Interviewer: The target is a bacterial glucose 1-dehydrogenase, with this sequence: MVLKDKVAVVTGASSGMGYVIAAEYAKEGAKVLAVARRAERLENLVKETEGYAGKVVAYAADLSNMDAAEKIIDEAVRQFGKVDILVNNAGIMDDFSPVGQFKNEMLDKIMKVNVNAPFYSSRRAIEAFEKQGSGGSIINIASVAGLYGGRGGAVYVASKHAIVGLTKNTAFHYRDKNIRCNAICPGGIETEVGAGEFMKNVNAEAAQEMYKGIGTMPRQGKSEEIASVALFLASDAASYISGQAIAVDGGWTSY

The starting binder is a nanobody, numbered sequentially along its chain rather than by an antibody scheme: EVQLVESGGGLVQPGGSLRLSCAASGRTEGLLQVGWFRQAPGKGRELVASIVIILFIKYYPDSVEGRFTISRDNAKRMVYLQMNSLRAEDTAVYYCAARLFSDTKSDFRYWGQGTQVTVSS

Modelled complex:
Amino acid sequence: MVLKDKVAVVTGASSGMGYVIAAEYAKEGAKVLAVARRAERLENLVKETEGYAGKVVAYAADLSNMDAAEKIIDEAVRQFGKVDILVNNAGIMDDFSPVGQFKNEMLDKIMKVNVNAPFYSSRRAIEAFEKQGSGGSIINIASVAGLYGGRGGAVYVASKHAIVGLTKNTAFHYRDKNIRCNAICPGGIETEVGAGEFMKNVNAEAAQEMYKGIGTMPRQGKSEEIASVALFLASDAASYISGQAIAVDGGWTSY
Amino acid sequence: EVQLVESGGGLVQPGGSLRLSCAASGRTEGLLQVGWFRQAPGKGRELVASIVIILFIKYYPDSVEGRFTISRDNAKRMVYLQMNSLRAEDTAVYYCAARLFSDTKSDFRYWGQGTQVTVSS
């Protein structure tokens, strides 16, 4: 059991990558606070993980609210006595719009969910790690849009680059405290779940420009292929890895 | 010019399942996005699922998320809506609709004739 007796907080856990990460962590012995906007959407995860070496406890939070983003850490400490791992996975896509066509309401919402929430949760996690004195690991689910400019609209791309920057800065400043911070940058991941409200009606002209880069994608990845990296980065096997932004995209963006 | 034809509607009991199909024909290489809409008697049309074709990116409103799944089979030029755990309030005419890359407005321009779904005991 790779994460025996570890306590993890996983955001965006009701479906997709977050669901699989939370389940794999519990399978490996972790006690997981699984966070989603609606607690009932976590019922399948809690049920599936019954009898695992670890366990999953559901927690409802709207991470666009600063207090809620900090409280998920406090709740893990309340439930389990500590926190060792934070996975910032909650996020939403924009509608692909370039900067000149980008609407303020979408800008504000993307920044709140994709940047501010992981910042607030990370700040509170660092406070807990320092108080505990036993180190910790923060894993940010960014995107290849955090490494390159053509894999999302203007603010999605900016938000994912911001998270990569936050990852590197946090890793540097806490390197002497046994605290690691890394980003996973997924490519196209196959999922049955939606990508958020702004995908309702995408910007057609922008989508055509993004299509020019799809031809080099070998396939969509699976949530399990991201969860394997998240497990590794949380484990002691990754003890000398910090400050990295790791593309997990099957080679899509390496040209 | 894209033509869309829906099929698979019918009568089903609460808690049951149906799979709707949307056959696309004509100049389908220009498809950007396909959506499923529904319209209950006396109500406006409501988007219940969509897929950005080339990226396989999906959208669902809260009312159906977890119960409905949109998918596509590119080889057959088909888009599907799998509807599970159906409720009486899901009763409506369901429409397949499409947008092309050439559509400069954010509106779905091409529509099928609709297929009736009735959920009742």

Where do they meet?

Designer: Mainly along the target's loops and helices from E192 to Q220, with M93 and F96 alongside. The binder's CDR2 lies against several hydrophobic side chains there, CDR1 and CDR3 reach the stretch from M199 to Q208, and framework residues D62 and E65 form salt bridges with the target's R37, R38 and R41. All structures and outcomes here are computed, not measured, however believable they seem.

Interviewer: What does F101->L do in the binder's CDR3?

Designer: It ranks about level with the starting design, so it is not kept. Leucine preserves phenylalanine's contacts with the target's A207 and Q208, reaches Y211 and adds a backbone hydrogen bond to Q208. Meanwhile, binder S106 loses its hydrogen bond to target N201. An aromatic ring appears dispensable here.

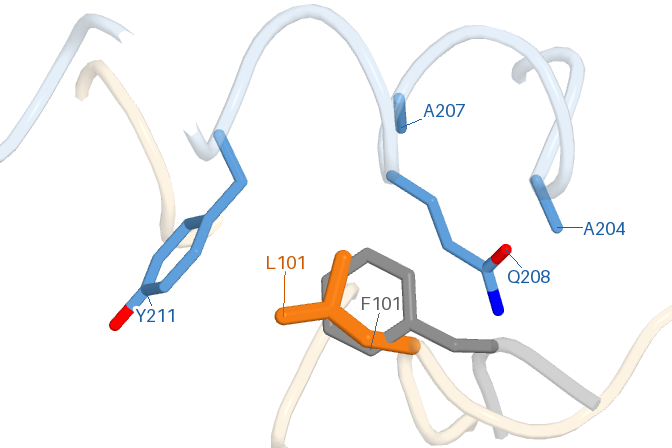
F101->L beside target A204, A207, Q208 and Y211, with the old side chain gray, the new one orange and target residues blue. Only one of the repeated predictions is pictured each time, with dashes for its possible hydrogen bonds; the text goes by what most predictions agree on, which may be fewer bonds.

Interviewer: And L32->F, in CDR1?

Designer: Predicted binding hardly changes, and leucine stays. The larger ring still touches target V202 and A204 and extends to A207, but neighboring binder Q33 loses its hydrogen bonds to the backbone of target M199 and K200. Gain and loss may cancel.

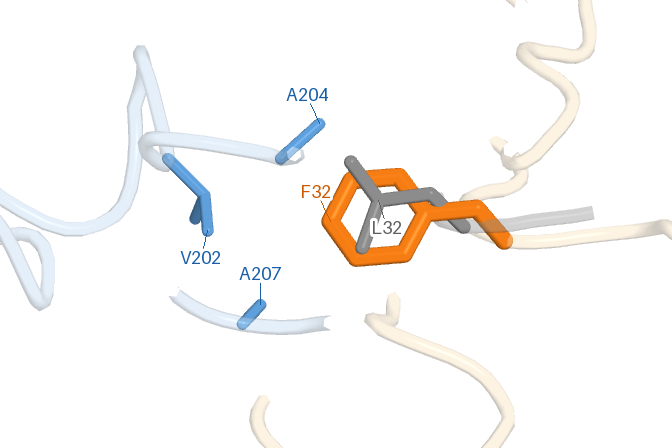
L32->F with target V202, A204 and A207.

Interviewer: How does Q33->L fare, next door?

Designer: It ranks worse and is dropped. Glutamine's amide can donate hydrogen bonds to the backbone of target M199 and K200. Leucine cannot, and it finds no lasting contact instead. Binder L47 and V52 also lose touch with target K200 and V202, respectively, which suggests that glutamine helps seat this patch.

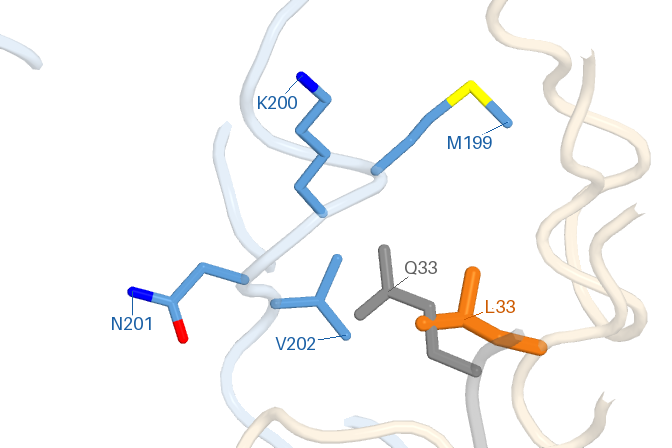
Q33->L with target M199, K200, N201 and V202.

Interviewer: What about F108->Y, in CDR3?

Designer: This mutation is predicted to bind better, and it gives us a new best design so far. Either ring only grazes target K200, so the added hydroxyl has no evident partner on the target. Elsewhere, binder L55 gains a backbone hydrogen bond to target Q220 and leaves F96, while binder S106 loses its bond to N201. The benefit may be indirect, as the local contacts don't explain it.

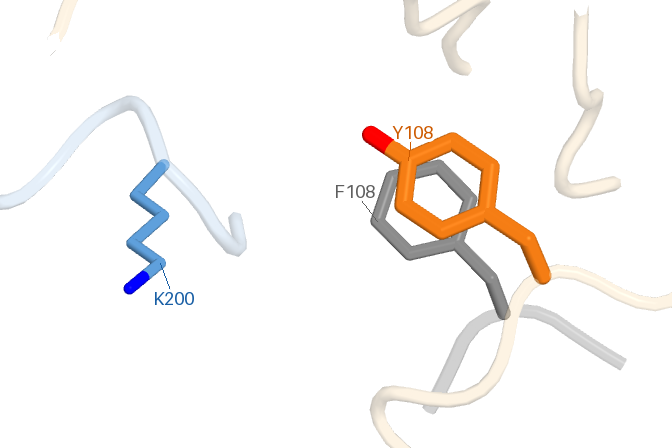
F108->Y near target K200.

Interviewer: With Y108 in place, what happens with Y59->P in CDR2?

Designer: It ranks far worse and is discarded. Tyrosine lies against target E197, M199 and K200, whereas with proline the complex has no reliably predicted arrangement. Proline removes the broad ring, restricts the backbone and lacks an amide hydrogen. That could disturb the strand where adjacent binder K58 bonds backbone to backbone with target A195.

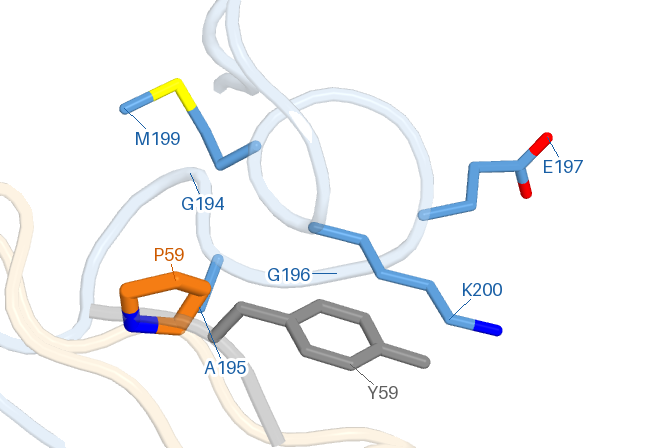
Y59->P with the target's G194 to E197, M199 and K200.

Interviewer: And Q33->R, in CDR1?

Designer: Arginine underperforms in silico by a wide margin, so glutamine stays. It keeps the hydrogen bonds to the backbone of target M199 and K200 and even leans against K200, so those bonds alone are not enough. Binder L32 loses target V202, L47 loses K200, and L55 trades its Q220 bond for contact with F96. A long, positive side chain beside a lysine may unsettle the surrounding fit.

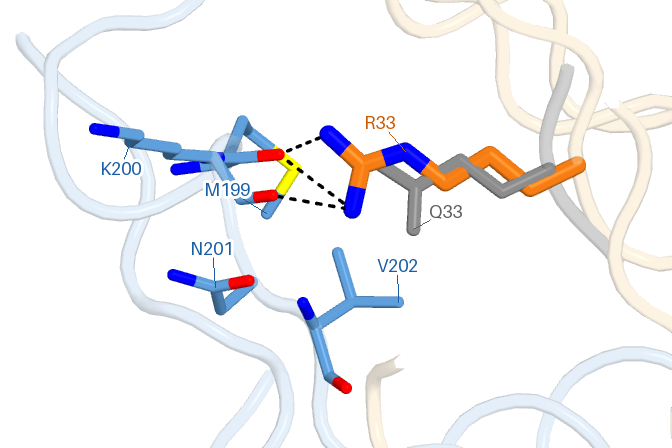
Q33->R with target M199, K200, N201 and V202.

Interviewer: What does the opposite charge do, with Q33->E?

Designer: It is predicted to destabilize the complex and is not kept. Glutamate has nearly glutamine's shape, but its charged carboxylate cannot donate hydrogen bonds, and it only brushes target M199 and V202. Binder L32, L47 and L55 shift as they do with arginine. Together, the substitutions suggest a need for a neutral donor of modest size.

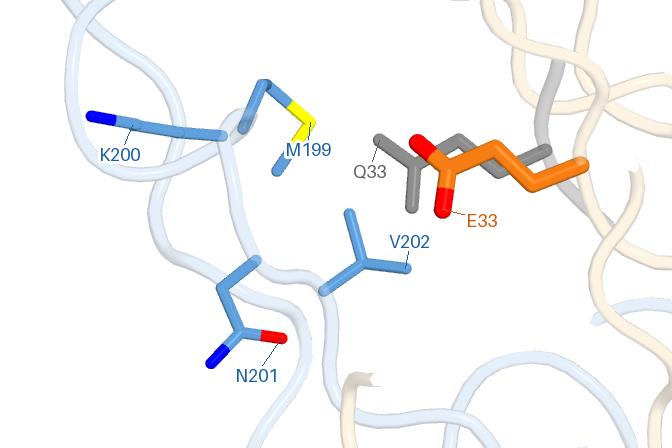
Q33->E with target M199, K200, N201 and V202.

Interviewer: How about I57->L, in CDR2?

Designer: Leucine outperforms the best design so far in silico and is carried forward alongside Y108. It retains isoleucine's contacts with target M93, F96 and M199 and adds A195, while binder K58 comes to rest against target E192. Moving the branch one carbon farther from the backbone probably suits this hydrophobic patch better.

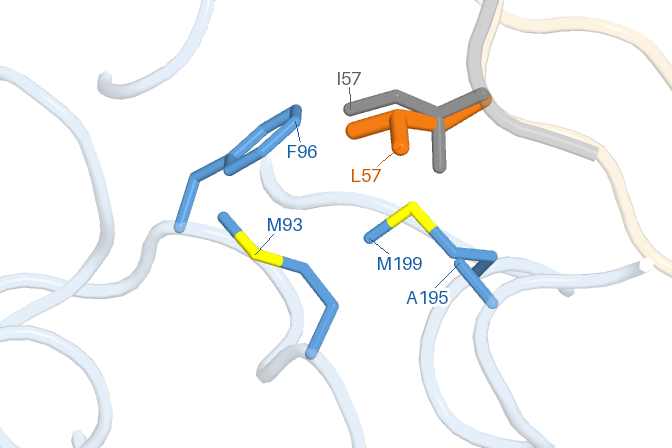
I57->L among target M93, F96, A195 and M199.

Interviewer: What comes of I53->Y, in the same loop?

Designer: The design ranks worse, so isoleucine remains. It sits against target Y211, whereas tyrosine holds no consistent contact. Binder Q33 gains contact with target V202, but I54 loses F96, and L55 exchanges M217 and its Q220 bond for F96. The bulkier ring seems to disturb the loop's fit.

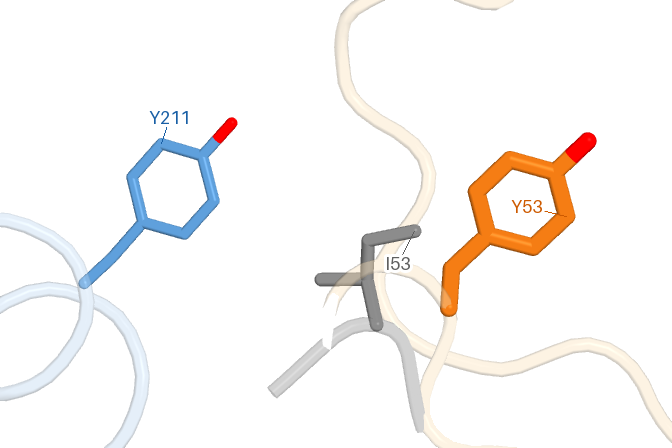
I53->Y with target Y211.

Interviewer: And S50->R, at the start of CDR2?

Designer: It is predicted to bind worse and is set aside. Serine only skims target M199 and K200. Arginine lies along K200 and hydrogen bonds to its backbone and to N201, but binder Q33 loses its own bond to K200. The new contacts may not repay that loss, or the cost of placing a positive charge beside lysine.

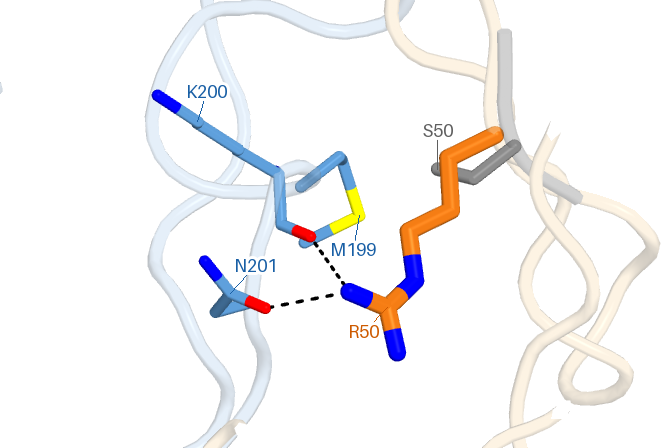
S50->R with target M199, K200 and N201.

Interviewer: What does the round with D107->S show, in CDR3?

Designer: The ranking is essentially unchanged, and aspartate stays. Neither residue makes a persistent contact with the target, so the negative charge seems to matter little to this interface.

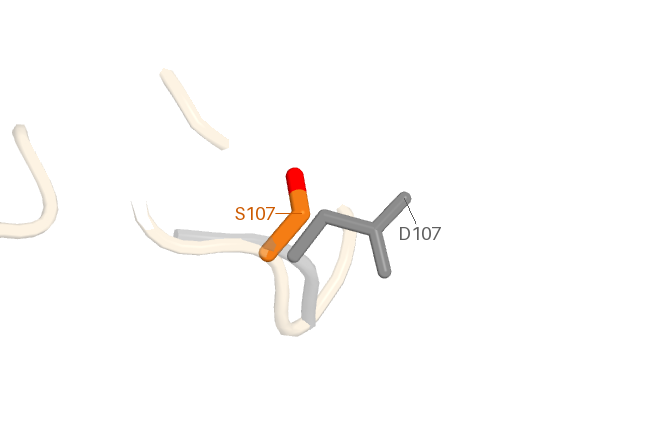
D107->S, with no target residue close enough to be drawn.

Interviewer: What about I54->L, in CDR2?

Designer: That mutation underperforms in silico and is dropped. Isoleucine spans target F96, M210 and Y211. Leucine keeps only Y211, though it adds a backbone hydrogen bond there. Binder I53 loses Y211, and L55 moves from M217 and Q220 to F96 and Y211. The same swap helps at position 57, so side-chain shape probably matters beyond hydrophobicity alone.

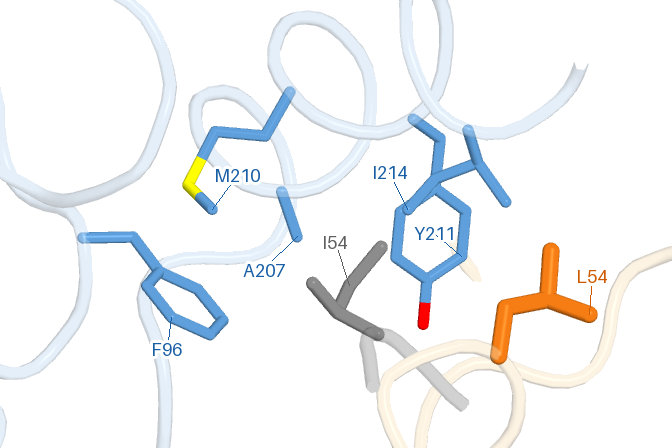
I54->L with target F96, A207, M210, Y211 and I214.

Interviewer: How does L57->R compare, also in CDR2?

Designer: It ranks worse, and leucine is retained. Arginine still reaches target A195 and M199 but gives up M93 and F96, which both leucine and isoleucine touch. Binder I53 also loses Y211, and L55 loses M217 and its Q220 bond. A charged tip is probably a poor match for this nonpolar surface.

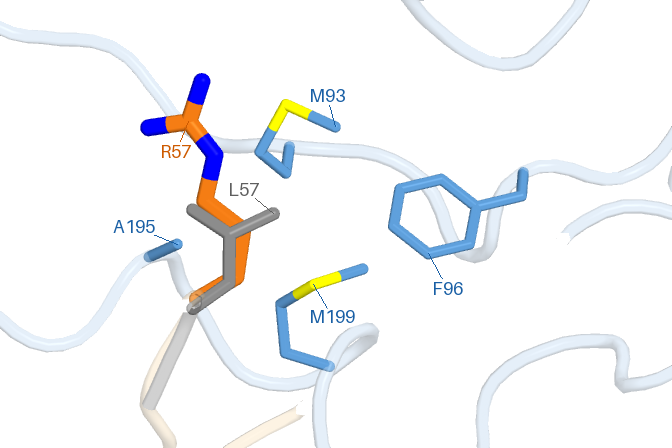
L57->R with target M93, F96, A195 and M199.

Interviewer: And Y59->F, in that same stretch?

Designer: The two rank about equally, so tyrosine stays. Phenylalanine covers the same target residues, E197, M199 and K200, and binder L55 picks up target G188. The hydroxyl therefore looks optional. Given the proline result, what likely counts is the ring, an unrestricted backbone, or both.

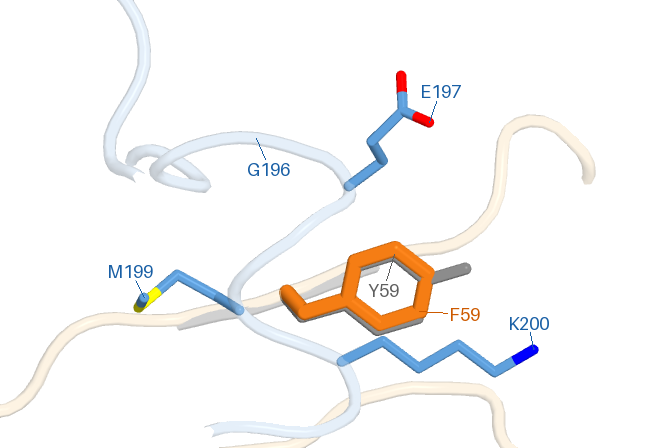
Y59->F with target G196, E197, M199 and K200.

Interviewer: Which design comes out best overall?

Designer: The one carrying F108->Y and I57->L. It ranks far better than the start, and its interface is predicted with confidence. Its sequence is: EVQLVESGGGLVQPGGSLRLSCAASGRTEGLLQVGWFRQAPGKGRELVASIVIILFLKYYPDSVEGRFTISRDNAKRMVYLQMNSLRAEDTAVYYCAARLFSDTKSDYRYWGQGTQVTVSS

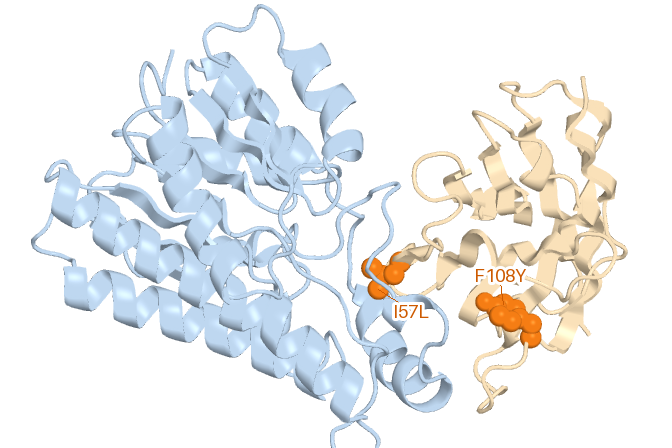
The whole final complex, with the target pale blue, the binder pale orange and the side chains at F108->Y and I57->L as orange spheres.

Interviewer: So what does this target want from a binder?

Designer: The predictions favor a closely fitted hydrophobic CDR2. That means isoleucine at 53 against target Y211, isoleucine at 54 across F96, M210 and Y211, and leucine at 57 against M93, F96, A195 and M199. Either tyrosine or phenylalanine serves at 59. Beside that patch, they favor glutamine at 33, bonding to the target backbone at M199 and K200, and a small residue at 50. Tyrosine is preferred at 108 for unclear reasons, while 32, 101 and 107 tolerate the substitutions tried.

The model also has binder L55 against target I214, M217 and W252, K58 bonded to the backbone of A195, and acidic D62 and E65 paired with R37, R38 and R41, though no mutation tests those positions directly.

The predictions argue against arginine at 33, 50 or 57, leucine or glutamate at 33, tyrosine at 53, leucine at 54 and proline at 59. They give little reward for a new contact that comes at the expense of the neighbors' fit.